Side-chain replacements in a minibinder against a Swt1-like HEPN domain

The target is a bacterial Swt1-like HEPN domain-containing protein, possibly represented here by a single domain. Its site is mostly helical and brings together stretches from both ends of the chain.

Target sequence: MATVYVAIAAFENTVREFVSKRLLEIVGADWWKSAVPEKIRTRAETRMAQEAKVRWHTPRGDEPLNYTEFGDLASIMANNWQHFENHLESQDWTRQIMSTLERSRNVIMHSGELGLQDVERIGTAIRDWIRQVGA

Starting 72-residue minibinder: DKLKEFTEEIKKRFPGYSEAKINLMFALFKLYYEINGLSSYTEEFIRDIKVNLAKSEEKGDEIIEFLKKLFQ

All structures and binding changes described here come from a computational model, not from experiment. Each candidate carries replacements in the parent sequence, meaning the best binder so far.

The first candidate, L24D+L31H, alters two leucines in binder helix 2: L24 rests against target A10, F11 and T14, and L31 against target T3 and V4. For this variant, predicted affinity falls sharply relative to the parent sequence. The model cannot place the binder reliably, probably because charged or polar groups are costly to bury on this largely nonpolar surface.

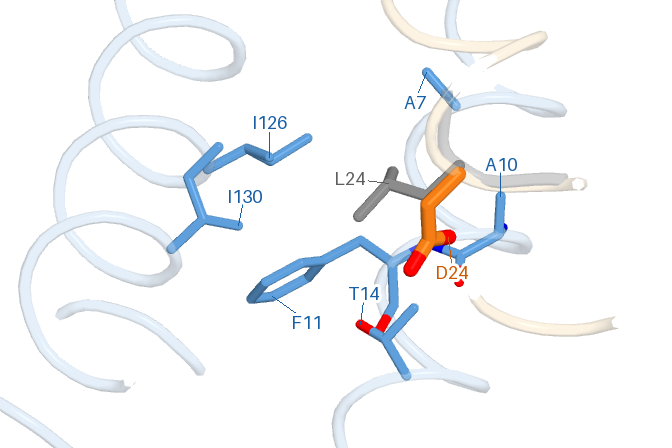
L24D overlaid on the parent pose near target A10, F11 and T14, with the old side chain gray, the new one orange and target residues blue. Only one of the repeated predictions is pictured each time, with dashes for its possible hydrogen bonds; the text goes by what most predictions agree on, which may be fewer bonds.

In L24Y+K30F+E44Q, the same L24 changes along with K30, which touches target T3, and E44, which forms a salt bridge with target R127. The combination is predicted to be highly detrimental to binding. No dependable pose emerges. Tyrosine may be too large for position 24, although its effect is not isolated.

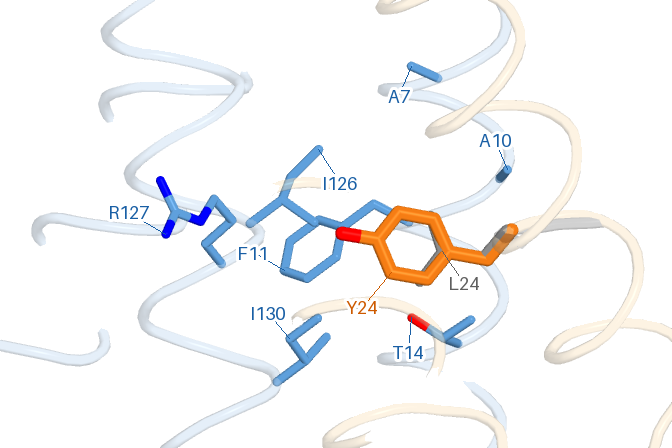
L24Y overlaid on the parent pose, with target A10, F11, T14 and I130.

K55G removes a binder loop side chain from a residue that touches target G134 and hydrogen-bonds to its backbone. The replacement makes the modelled interaction stronger and is carried forward. G55 only grazes target A135, while binder Y32 takes over from E44 at target R127, adding a hydrogen bond. Glycine's flexibility may let the neighboring helices settle differently.

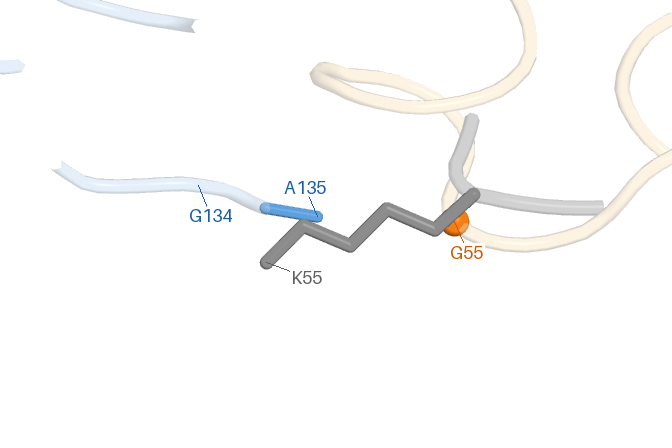
K55G beside target G134 and A135.

L28H+I35V changes helix 2 residues that lie against target I126 and V119, respectively. This form is predicted to perform much worse than the parent sequence. H28 contacts target G123 and I126, V35 scarcely reaches the target, and binder Y32 and F45 lose target R127, although E44 regains its salt bridge. A polar ring in a nonpolar spot and a shorter side chain could each loosen the fit.

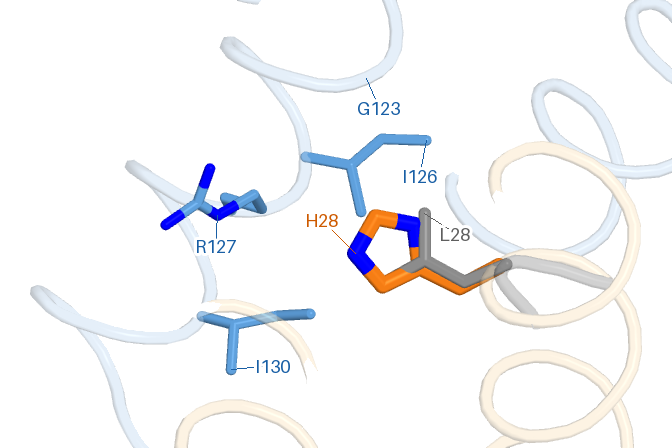
L28H among target G123, I126, R127 and I130.

I35Q+K50Y replaces the isoleucine on target V119 and a helix 3 lysine with no stable target contact. The pair improves predicted binding and enters the parent sequence. Q35 still touches target V119, and Y50 stays off the interface. Binder L38 gains target L116 and E120, and Y41 hydrogen-bonds to the target V119 backbone, while Y32 releases target R127. The benefit may come from this rearrangement.

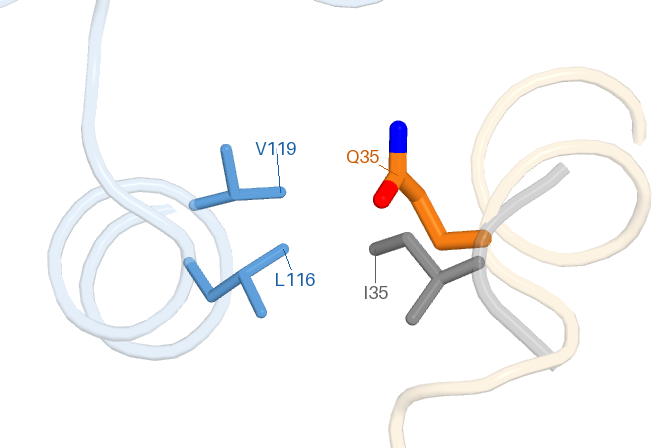
I35Q next to target L116 and V119.

A27L+L53R affects an alanine set against target V6 and A7 and a leucine on target I130. Computed affinity drops steeply, and the binding arrangement becomes uncertain. Crowding at position 27 and a charge beside target I130 are both plausible causes.

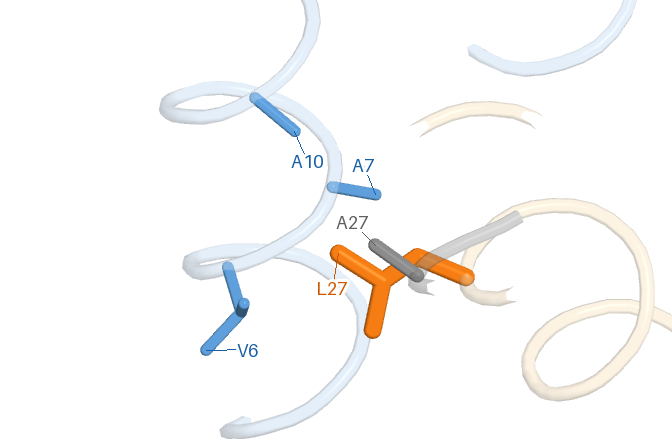
A27L with target V6, A7 and A10.

K21H+Y41N+I49W spans two helices. Binder K21 brushes target T14, Y41 meets target V119, E120 and G123, and I49 lies against target R127. The set is predicted to be detrimental to binding. H21 gains a hydrogen bond to target E17 and W49 reaches target G123, but N41 leaves the interface and binder D48 loses its salt bridge to target R127. These losses apparently outweigh the gains.

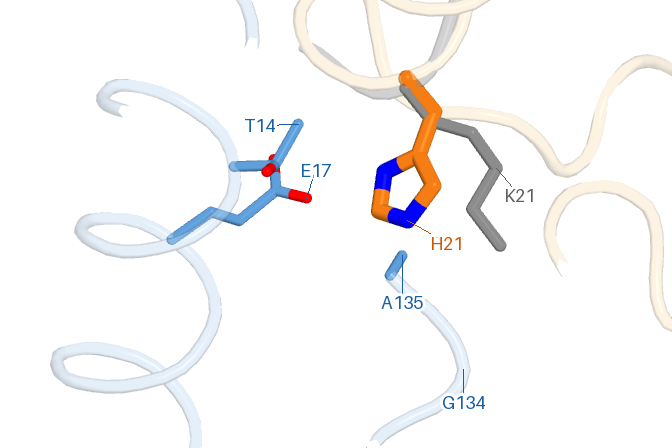
K21H near target T14, E17 and A135.

In N36V+D48E+I64L, only D48 starts with stable contacts, forming salt bridges to target R127 and R131. Together the replacements strengthen the predicted interaction, and all three are kept. E48 retains both bridges, V36 meets target L116, and L64 remains off the interface. Binder L31, Y32 and I49 gain target V119, G123 and I130, respectively, while E34, Q35 and L38 lose some packing. Added nonpolar contact and glutamate's longer reach may both contribute.

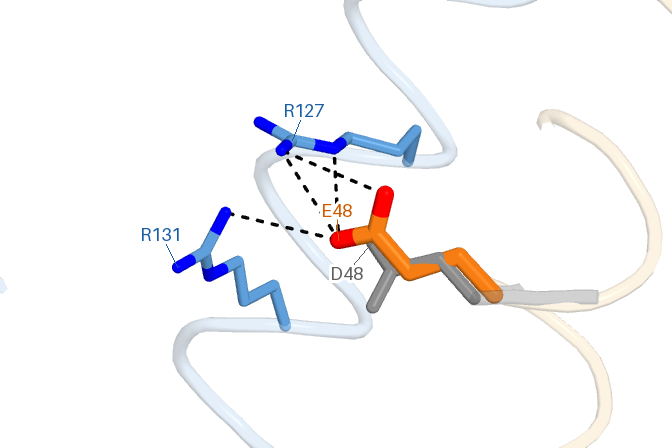
D48E with target R127 and R131.

A54V+E58K changes two residues that do not consistently touch the target. In the model, this form performs on a par with the parent sequence, which is retained. Neither new side chain engages the target, a likely reason for the level result.

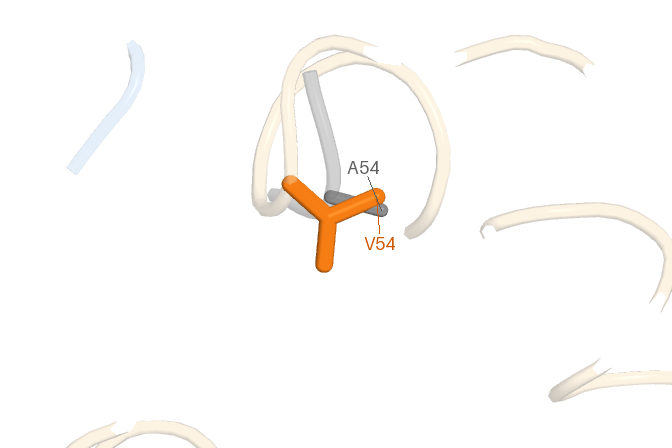
A54V, with no target residue close enough to draw.

L3E+K30A replaces a helix 1 leucine outside the interface and the lysine against target T3. The pair leaves predicted binding about where it was and is not adopted. A30 hardly reaches target T3, binder L31 loses it, and E34 trades its hydrogen bond there for packing. The details of contact with this threonine seem to matter little.

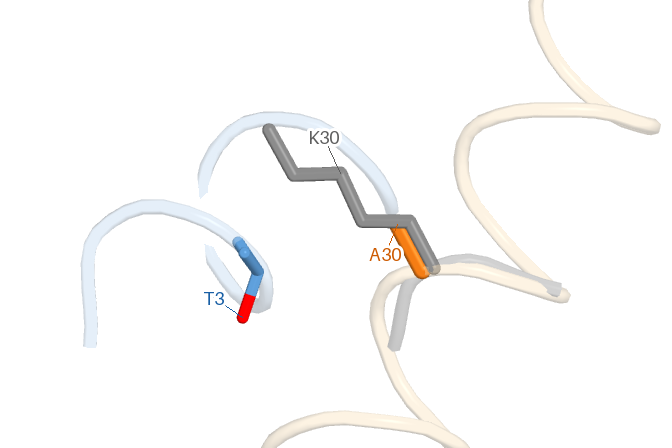
K30A beside target T3.

N52F replaces a helix 3 asparagine that leans on target I130. Predicted affinity falls relative to the parent sequence. F52 keeps that contact and adds target R131 and a backbone hydrogen bond to target A135, while binder L24 gains target I130. These added contacts do not explain the decline.

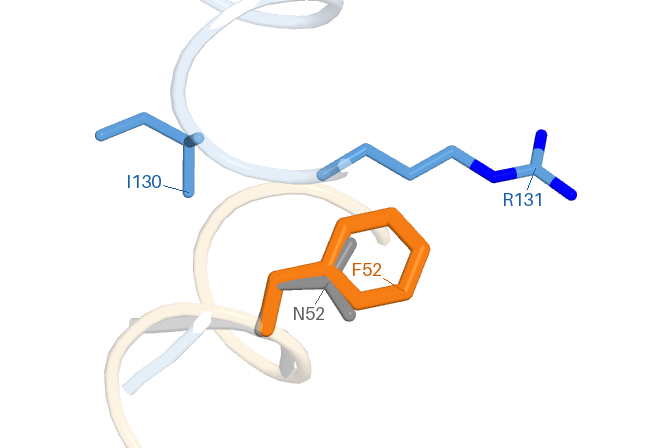
N52F with target I130 and R131.

Y32R+L53K alters residues resting on target G123 and I130, respectively. The pair is expected to be strongly detrimental to binding. R32 disengages, K53 touches target I130 and G134, and binder L31 loses target A7. As with L53R, positive charge may be poorly suited to a nonpolar contact near target R127 and R131, though neither replacement is tested alone.

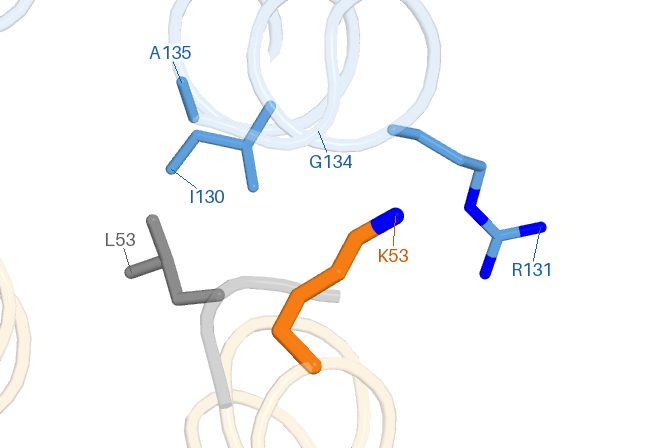
L53K near target I130, R131 and G134.

In A20S+L31I, the original alanine touches target N13 and T14, and the leucine spans target T3, V4, A7 and V119. The modelled interaction becomes weaker. S20 hydrogen-bonds to target E17 but loses target T14, I31 keeps only target T3 and V4, and binder L24 shifts from target A10 and T14 to I126. Isoleucine's branching near the backbone, or serine's hydroxyl, may unsettle helix 2.

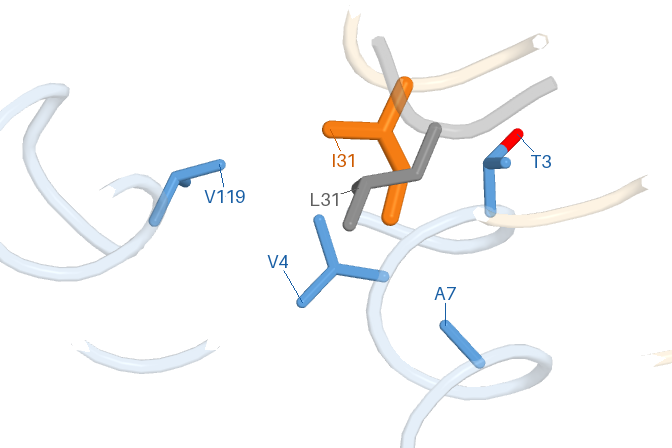
L31I among target T3, V4, A7 and V119.

S18D+L24I+I49E involves a serine hydrogen-bonded to target E17, the leucine on target A10, F11 and T14, and an isoleucine on target R127 and I130. This form is predicted to fare far worse than the parent sequence and has no reliable placement. Repulsion between binder D18 and target E17, altered shape at 24 and lost nonpolar packing at 49 could each contribute.

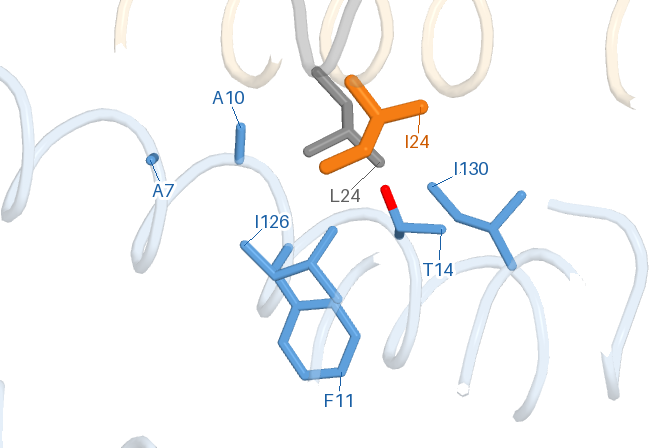
L24I with target A10, F11, T14 and I126.

L3E+K30A+E44D combines the earlier pair with a change at E44, which now lacks stable target contact, so only K30 touches the target, at T3. The set does not appreciably move predicted binding, and the parent sequence stands. A30 skims target T3, which binder E34 packs against in place of L31, and E3 and D44 remain unengaged. This again suggests that the lysine is dispensable.

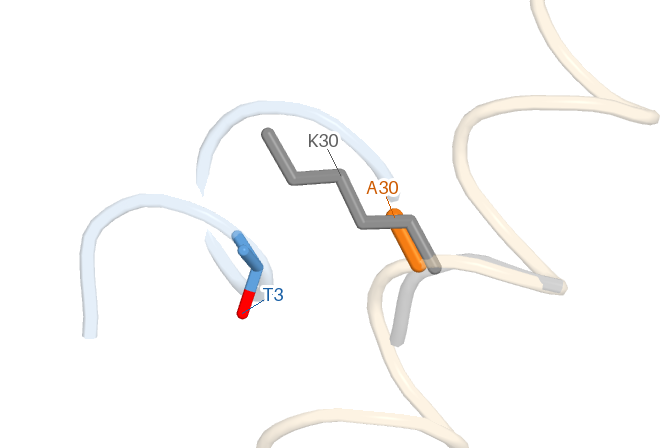
K30A and target T3.

D1N+I22L+S40E changes three residues without persistent target contacts. Computed affinity stays about level, and the candidate is set aside. The new residues also stay clear of the target, which probably accounts for the result.

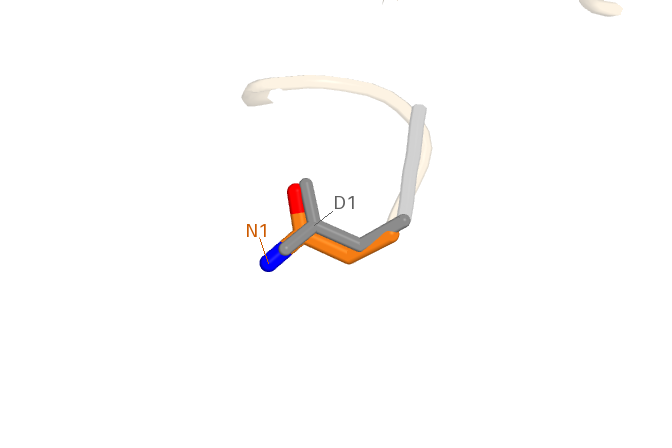
D1N, with no target residue within drawing range.

T7L replaces a helix 1 threonine outside the interface. It is predicted to be neutral for binding and is not kept. L7 makes no lasting target contact either, so its added hydrophobicity presumably offers nothing to the interface.

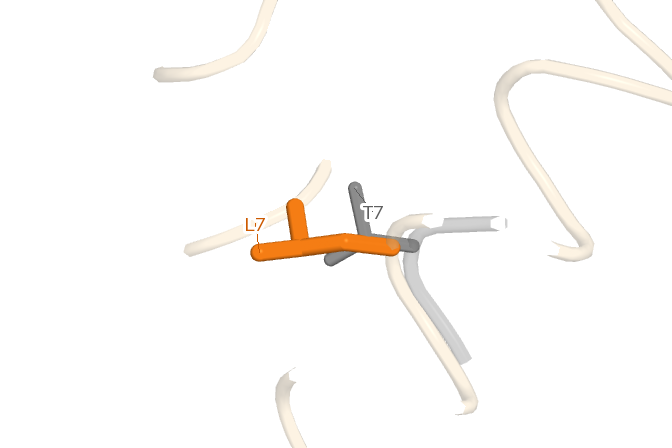
T7L, with no target residue near enough to show.

The best design overall is K55G+I35Q+K50Y+N36V+D48E+I64L. It is predicted to bind far better than the starting minibinder, with a confidently modelled interface.

Final sequence: DKLKEFTEEIKKRFPGYSEAKINLMFALFKLYYEQVGLSSYTEEFIREIYVNLAGSEEKGDEILEFLKKLFQ

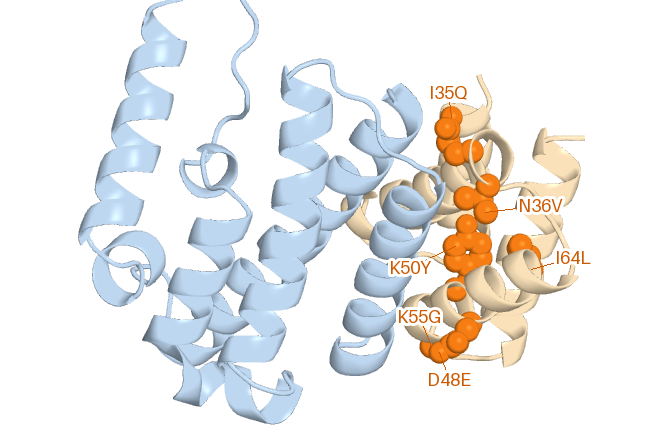
The final complex, with the target pale blue, the binder pale orange and side chains that differ from the start as orange spheres.

The predictions favor a closely fitted nonpolar face on binder helix 2: small alanines at 20 and 27, L24 on target A10, F11 and T14, and L31 on target T3, V4, A7 and V119. Binder Y32 and V36 extend this face to target G123 and L116, while F45, I49 and L53 in helix 3 cover target G123, R127 and I130. Around it, the favored design has an acidic residue at 48 for target R127 and R131, serine at 18 for target E17, and glycine at 55. Binder position 30 and several positions outside the interface tolerate the replacements tried.

The predictions disfavor phenylalanine at 52, despite its extra contacts. They also disfavor candidates that bring charge or polarity to 24, 28, 31, 32, 49 or 53, extra bulk to 24, 27 or 49, or isoleucine to 24 or 31. These latter cautions rest on combined replacements, so the share due to each position remains uncertain.